# Interface mutations in a minibinder designed against HigB

The target was the bacterial mRNA interferase HigB.

Target sequence: MKVHLIKKQSIEDYVVKNARARASFEIWLSILKRADWNEPSEIVSTFNKADIIGKGTNRVVFNIAGNNYRMICKYHFGATRVHLFIQWIGTHAEYTKLCNEGKQFDINNY

Starting binder sequence: PLKISEENLEEIKEDVDKIFDFGADFGVSRRKVDRAVEKVRKEADSPNEFLNLLFEEVEILIAQ

In silico complex, binder last:
Amino acid sequence: MKVHLIKKQSIEDYVVKNARARASFEIWLSILKRADWNEPSEIVSTFNKADIIGKGTNRVVFNIAGNNYRMICKYHFGATRVHLFIQWIGTHAEYTKLCNEGKQFDINNY
Amino acid sequence: PLKISEENLEEIKEDVDKIFDFGADFGVSRRKVDRAVEKVRKEADSPNEFLNLLFEEVEILIAQ
Repeated sequence: MKVHLIKKQSIEDYVVKNARARASFEIWLSILKRADWNEPSEIVSTFNKADIIGKGTNRVVFNIAGNNYRMICKYHFGATRVHLFIQWIGTHAEYTKLCNEGKQFDINNY
Repeated sequence: PLKISEENLEEIKEDVDKIFDFGADFGVSRRKVDRAVEKVRKEADSPNEFLNLLFEEVEILIAQ
């Protein structure tokens, strides 16, 4: 199934404020556009450093530009499409802070 | 009065259409999503918040 990303504007908003990230997010977007997923494990097959975080939250964390940025998305495998919703974008250090507070499972401010 | 205008909706139409597609993939009718749009237009303070709230509303509809 093809992937519908909701909302690409969240990436644009981030890269305007963090210009060094733009090229890496564009690479990530081009890979995502070509993805064809039928189950959650295929997310990690496409993005080997992605981390499907547990507790039944349907969340995956992508590494962007190696160890520089993290993006939390929520995924839903629908009848015709994978629906991927951006929940949060930040630096690796900001992601570590979220994890220390347990917020990676429910933050949704993008 | 509506906090999210028709002009705002047109600006984010691509993402709104994807949320309709999300609902449809899980058996939520367009009519139910239309009602969620009108509800959230009254609650959201920005187009970005509108999309976040609409997505959450459709998730609730899917769970019913």

All structures and binding outcomes here were computed, and none was measured.

## The scaffold behind the interface

In trial 1, the predicted effect of the binder mutations V40A + I60R on binding was favorable. Neither position, in helices 2 and 3 respectively, held a steady target contact before or after. Elsewhere, binder Asp15, Asp25 and Asn52 gained hydrogen bonds to the backbones of target Lys7, Ala79 and Asn108, suggesting an indirect improvement in fit. The variant became the parent, the design on which further mutations were made.

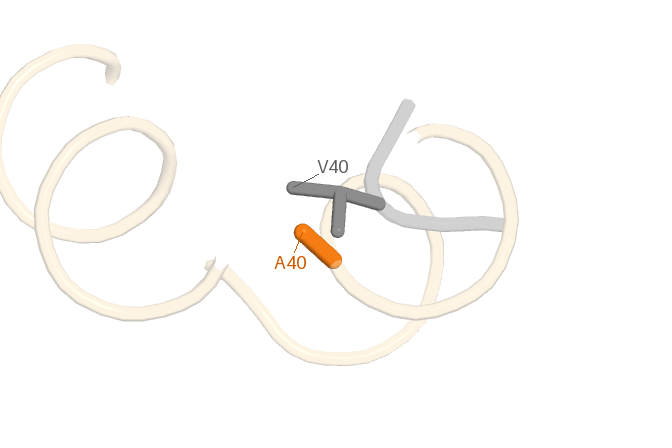
V40A is shown with the old side chain gray and the new one orange; target residues, blue in these close-ups, are too distant to appear here. These views use one predicted model apiece and draw its polar contacts as dashes; only those that persist from model to model count as bonds in the text.

In trial 2, modelled binding strength for P1N + L2P + G23A was higher than for the parent. The two N-terminal loop positions and position 23 in helix 1 made no lasting contact with HigB in either design, so contacts did not explain the gain. All three mutations were carried forward.

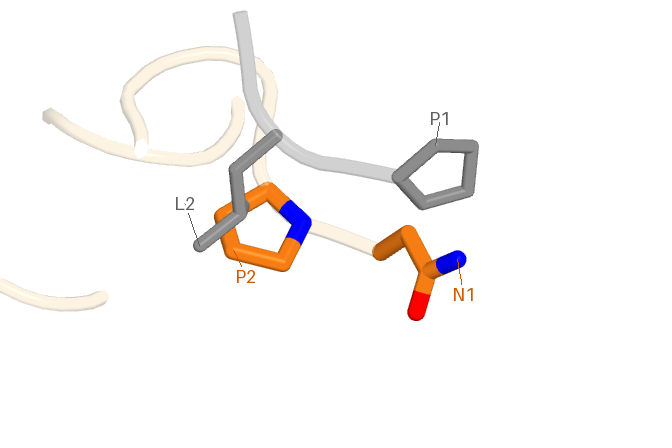
P1N and L2P are shown, with no target residue near enough to draw.

## Helices 1 and 3 across the binding face

In trial 3, the predicted affinity of D15I + N52E came out far behind the parent's. Binder Asp15 had hydrogen-bonded to the backbone of target Lys7, and binder Asn52 to target Lys7 and the Asn108 backbone. Isoleucine's side chain cannot hydrogen-bond, and glutamate lacks asparagine's donor group. Either loss could have mattered, but the variant could not be placed reliably.

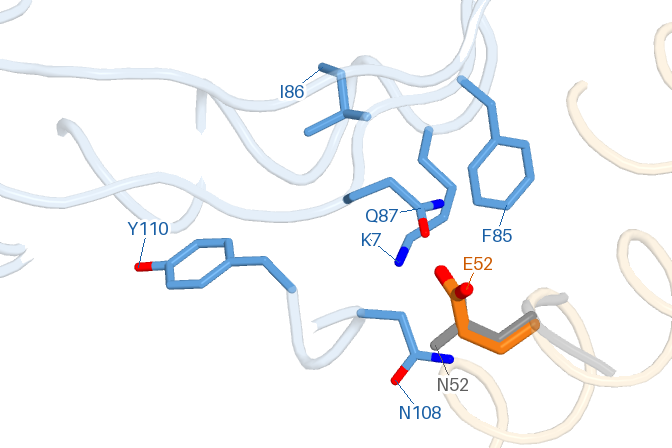
N52E is overlaid on the parent's pose beside target Lys7, Gln87 and Asn108.

In trial 4, D21A + L51R + F55I was predicted to be strongly detrimental to binding. Binder position 21 only grazed target His4 and His83 with either side chain. Binder Arg51 still lay against target Lys7, but brought two positive charges together. Binder Phe55 had spanned target Lys74, His76 and Phe85, whereas the smaller isoleucine reached only Phe85. Repulsion and reduced packing were both plausible costs.

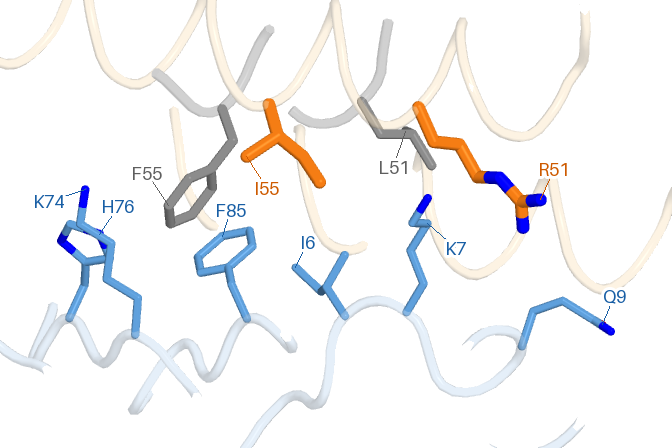
F55I and L51R are shown with target Lys7, Lys74, His76 and Phe85.

The prediction for trial 5, D15Y + D25S, was highly unfavorable for binding. In the parent, Asp25 of helix 1 hydrogen-bonded to the backbones of target Ala79, Thr80 and Arg81 and to the side chains of Thr80 and His83. Serine, shorter and uncharged, probably could not sustain this network. However, the binder's Asp15 carboxylate was removed too, and no dependable pose emerged.

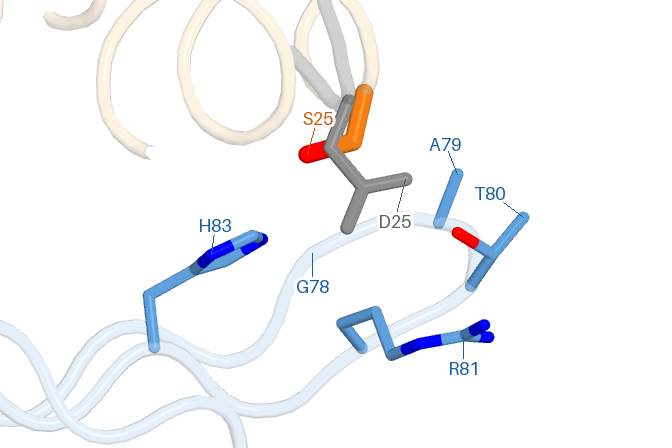
D25S is placed on the parent's pose beside target Ala79, Thr80, Arg81 and His83.

In trial 6, computed binding strength for I19V + F22N + F55H was much lower than for the parent. Binder Ile19, Phe22 and Phe55 had formed a nonpolar patch over target Ile6, Lys74, His76, His83 and Phe85. With smaller or more polar side chains there, the binder moved to target Ser24, Ile27 and Ile31. The original pose therefore seemed to depend on that patch.

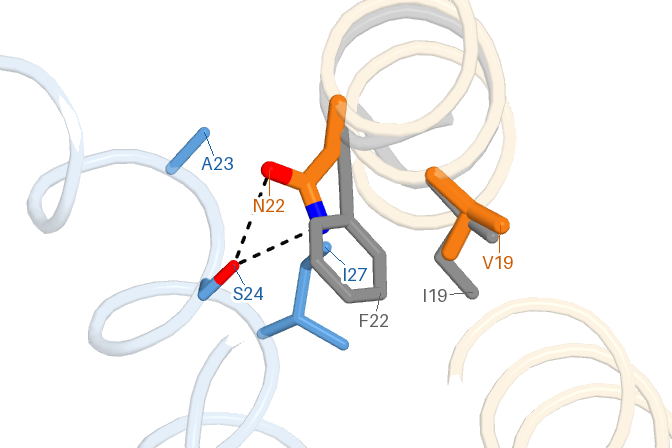
F22N and I19V are shown near target Ala23, Ser24 and Ile27, with the parent overlaid on the variant's pose.

## Helix 1 and the target's Gly78 loop

In trial 7, the expected affinity of K18Y + F22T + D25L fell far behind the parent's. Binder Lys18 had hydrogen-bonded to the backbone of target Leu5, and binder Phe22 had rested on target His76 and His83. The mutations removed that amine and that ring, along with the binder's Asp25 carboxylate. The resulting pose was too uncertain to interpret.

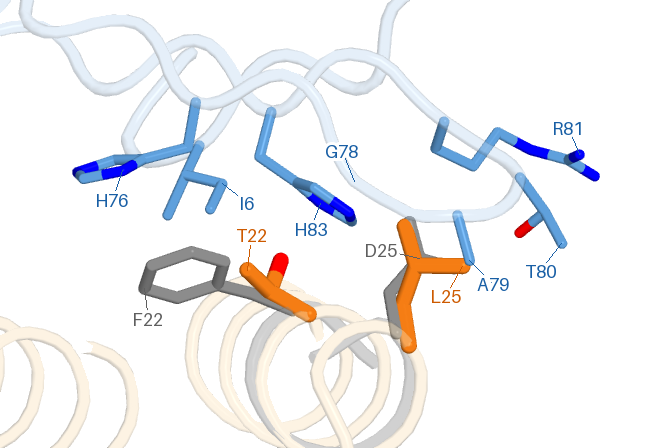
D25L and F22T are overlaid on the parent's pose near target His76, Thr80 and His83.

Applied in trial 8, D15L + F26I was predicted to impair binding severely. Binder Phe26 had lain against target His76, Phe77 and Gly78, a surface that branched isoleucine might fit differently. Leucine at binder position 15 could not reproduce aspartate's bond to the target Lys7 backbone. No trustworthy pose was found, and the two effects could not be separated.

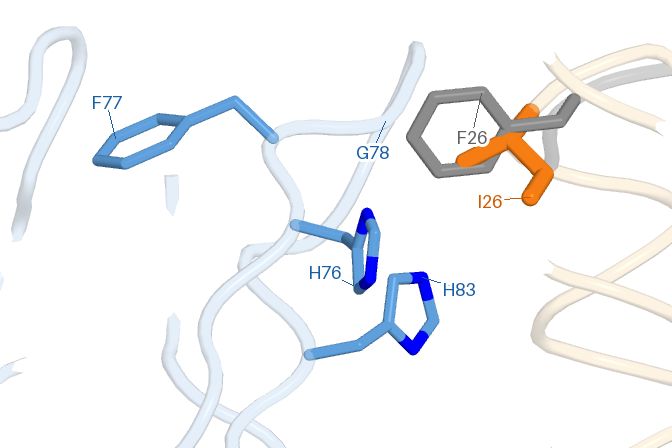
F26I is shown with target His76, Phe77, Gly78 and His83.

In trial 9, the computed effect of D21A + D25V + E56D on binding was very unfavorable. Binder Asp21 had only brushed the target, while Glu56 in helix 3 had hydrogen-bonded to target Asn108. Valine offered no side-chain acceptor for the target loop, and aspartate shortened the reach of binder position 56. Both explanations remained tentative because the variant's placement was unresolved.

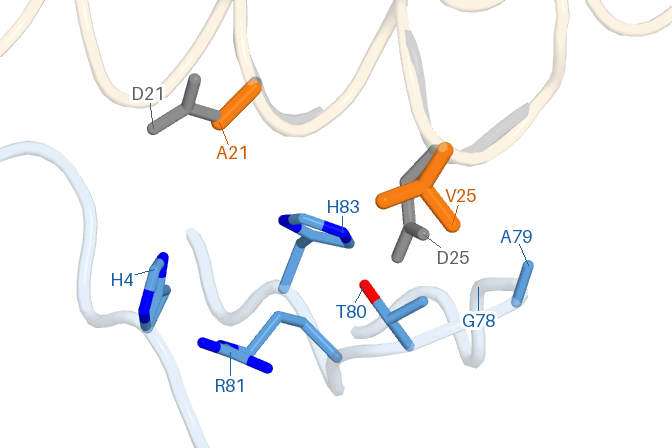
D25V and D21A are placed on the parent's pose near target His4, Thr80, Arg81 and His83.

In trial 10, predicted binding strength for K18F + F22L + D25Y was far below the parent's. Phenylalanine could not supply binder Lys18's bond to target Leu5, and leucine lacked the flat ring that had met the target histidines. Tyrosine was probably too bulky for the loop around binder Asp25, although there was no reliable pose to confirm this.

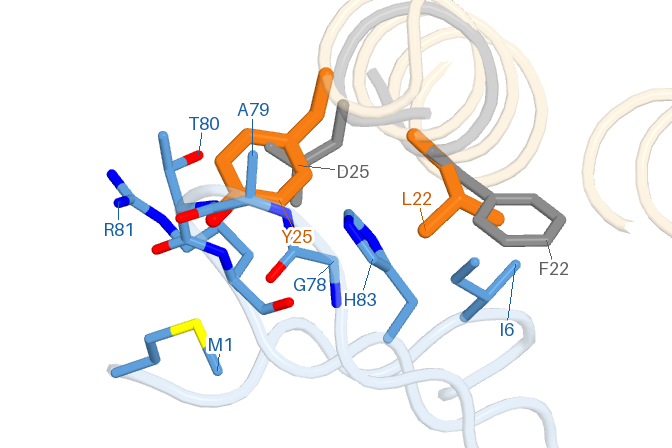
D25Y and F22L are overlaid on the parent's pose beside target Ile6, Ala79, Thr80 and His83.

## Contacts around target Lys7 and Asn108

In trial 11, the modelled affinity of F26Y + V37I + N52T came out behind the parent's. Binder Tyr26 exchanged packing against target Phe77 for a hydrogen bond to its backbone, and position 37 in helix 2 stayed out of contact. Binder Thr52 kept the bond to target Lys7 but not that to the Asn108 backbone. Binder Asp25 and Asn48 also lost their bonds to target Ala79 and Lys7, respectively.

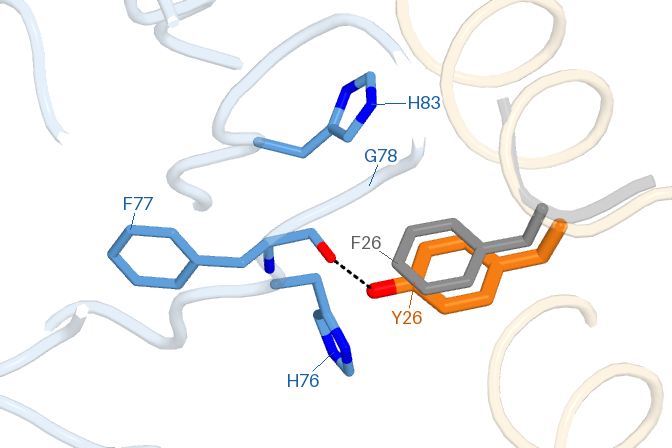
F26Y is shown beside target His76, Phe77, Gly78 and His83.

In trial 12, D15I + N48W + E56Y was predicted to be highly detrimental to binding. Binder Asp15 and Asn48 had held target Lys7 by its backbone and side chain, and binder Glu56 had bonded to target Asn108. Nonpolar or bulky aromatic replacements probably suited this polar region poorly, but the complex could not be modelled with confidence.

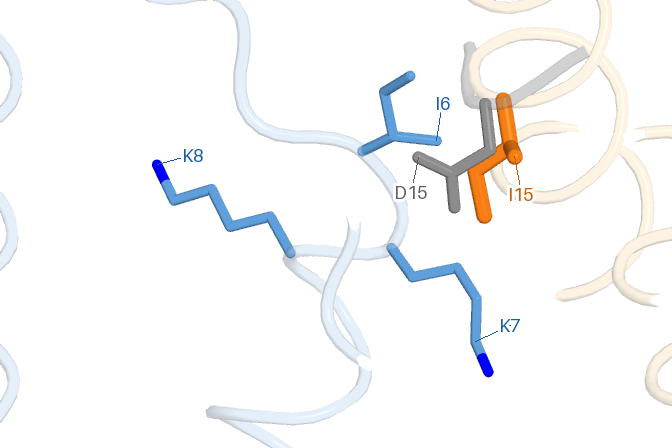
D15I is placed on the parent's pose next to target Ile6, Lys7 and Lys8.

The prediction for trial 13, D15Y + F55N, was a large unfavorable effect on binding. Binder Tyr15 leaned on target Ile6 and Lys7 without aspartate's backbone hydrogen bond. Binder Asn55 scarcely reached target Phe85 and gave up the contacts with Lys74 and His76, while binder Asn52 let go of target Asn108. The added tyrosine packing apparently did not offset these losses.

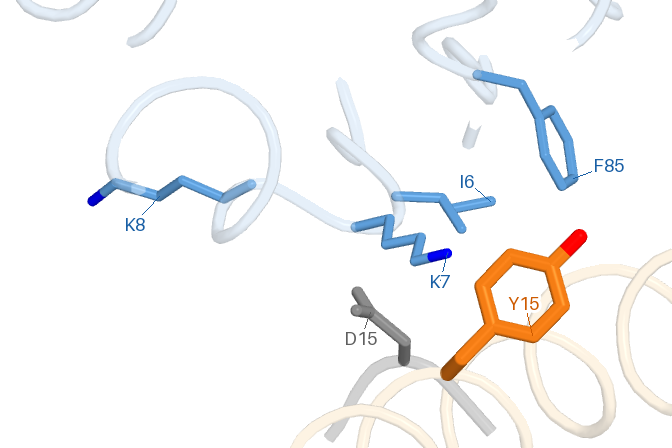
D15Y is shown with target Ile6, Lys7, Lys8 and Phe85.

In trial 14, expected binding strength for E14D + V37I + N52T was about level with the parent, which was retained. Binder positions 14 and 37 made no steady target contact. Binder Thr52 behaved as in trial 11, and the same bonds to target Ala79 and Lys7 disappeared, so those losses seemed tolerable. The comparison pointed to F26Y as the liability in trial 11, provided that E14D was itself neutral.

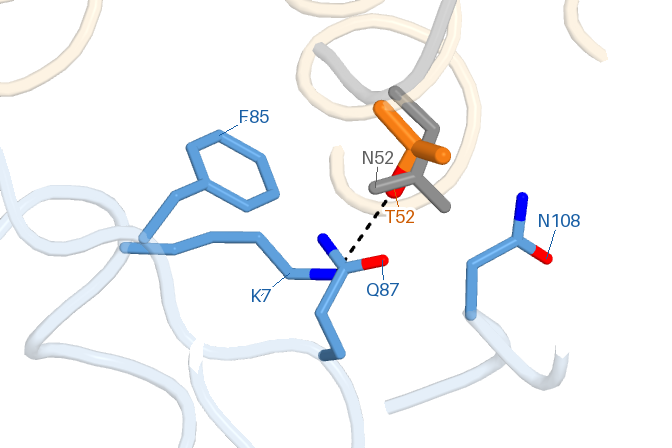
N52T is shown among target Lys7, Phe85, Gln87 and Asn108.

## Helix 1 against the target histidines

In trial 15, the computed affinity of I19E + F22T + D25W trailed far behind the parent's. Binder Ile19 had contacted target Ile6 and Phe85, a nonpolar surface poorly suited to glutamate. The binder's Phe22 ring and Asp25 carboxylate were removed as well. The variant adopted another pose, in which none of the three new residues steadily touched HigB.

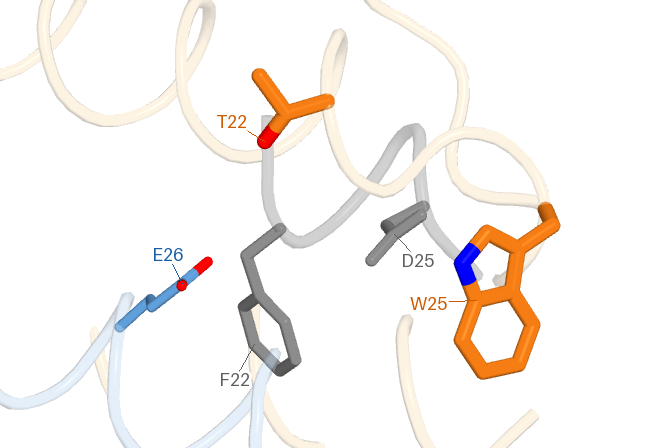
D25W and F22T are shown near target Glu26, with the parent overlaid on the variant's pose.

Applied in trial 16, F26T + D34E + P47K was predicted to benefit binding. Binder Thr26 only skimmed target Gly78, giving up phenylalanine's packing, and positions 34 and 47, in helices 2 and 3, stayed out of contact. Binder Asp21 and Asn48 gained hydrogen bonds to target His4 and the Asn108 backbone, respectively, and binder Phe55 reached target Ile6, although binder Asn52 lost its bond to target Lys7. A smaller residue 26 may have let the helices settle differently, but no mutation was tested alone. This variant became the parent.

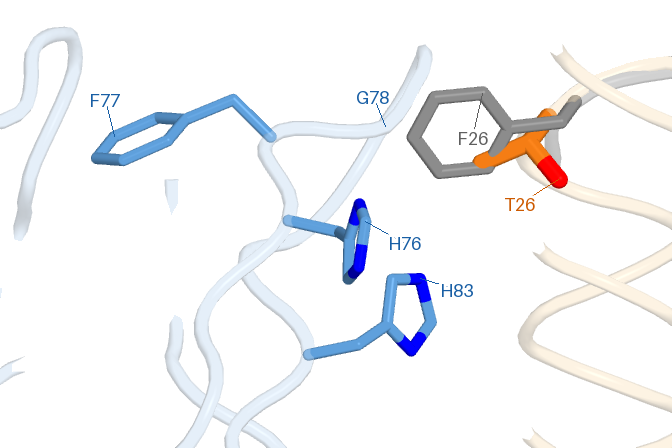
F26T is shown with target His76, Phe77, Gly78 and His83.

In trial 17, the modelled effect of K18H + D21N on binding was strongly unfavorable. Binder His18 kept the bond to the target Leu5 backbone but rested on His4 instead of Ile6. Binder Asp21 had formed a salt bridge with target Arg81 and a hydrogen bond to His4, whereas neutral Asn21 merely lay against His4. The salt bridge from binder Glu56 to target Lys74 also vanished, suggesting that lost charge pairing contributed.

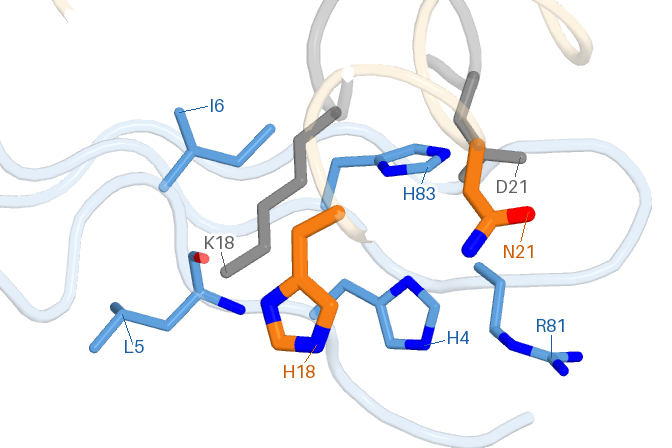
K18H and D21N are shown with target His4, Leu5, Ile6 and Arg81.

In trial 18, predicted binding strength for F22N + D25V + F55Y was much lower than for the parent. The mutations put an amide where binder Phe22 had covered the target histidines, and a nonpolar group where Asp25 had bonded to the target loop. They also added a hydroxyl to the ring that met target Ile6, Lys74, His76 and Phe85. No convincing pose resulted, leaving each mutation's share unknown.

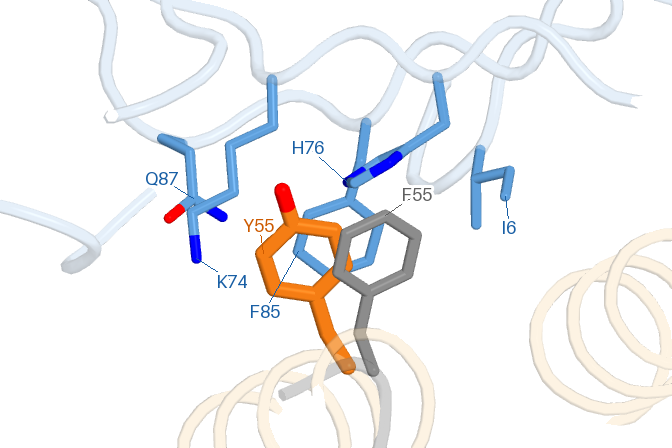
F55Y is overlaid on the parent's pose among target Ile6, Lys74, His76 and Phe85.

## The interface as a whole

The best design came from trial 16 and carried P1N + L2P + G23A + F26T + D34E + V40A + P47K + I60R. It was predicted to bind far better than the starting design, with a confidently modelled interface.

Final binder sequence: NPKISEENLEEIKEDVDKIFDFAADTGVSRRKVERAVEKARKEADSKNEFLNLLFEEVERLIAQ

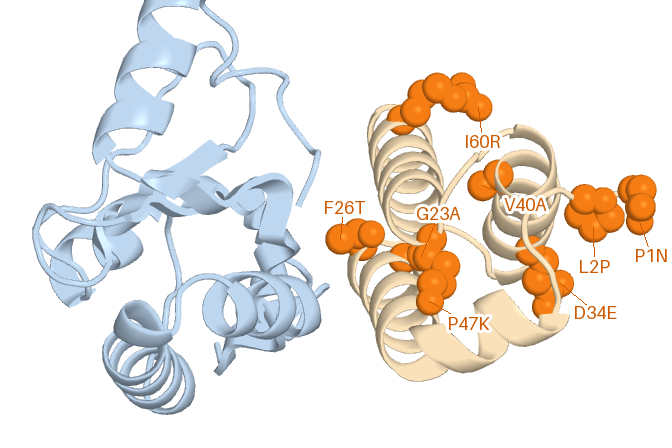
The final complex is shown with the target pale blue, the binder pale orange and side chains that differ from the start as orange spheres.

The predictions favored a nonpolar center of binder Ile19, Phe22 and Phe55 over target Ile6, His76, His83 and Phe85. They also favored aspartates on either side, with binder Asp15 at the target Lys7 backbone and binder Asp25 in the target's Gly78 to Arg81 loop. Acidic binder residues complemented nearby positive charges, Asp21 pairing with target Arg81, and Glu56 and Glu59 with target Lys74. Binder Lys18, Asn48 and Asn52 supplied further hydrogen bonds, and binder Leu51 gave target Lys7 an uncharged neighbor.

Because mutations came in groups, these preferences were inferred from combinations. The predictions argued against replacing the binder's interface aspartates, shrinking its nonpolar center or making it polar, and placing a positive charge beside target Lys7. Binder position 26 did not need an aromatic ring, and position 52 appeared to tolerate threonine. Every favored variant kept the central side chains and changed only the scaffold or the edge of the interface.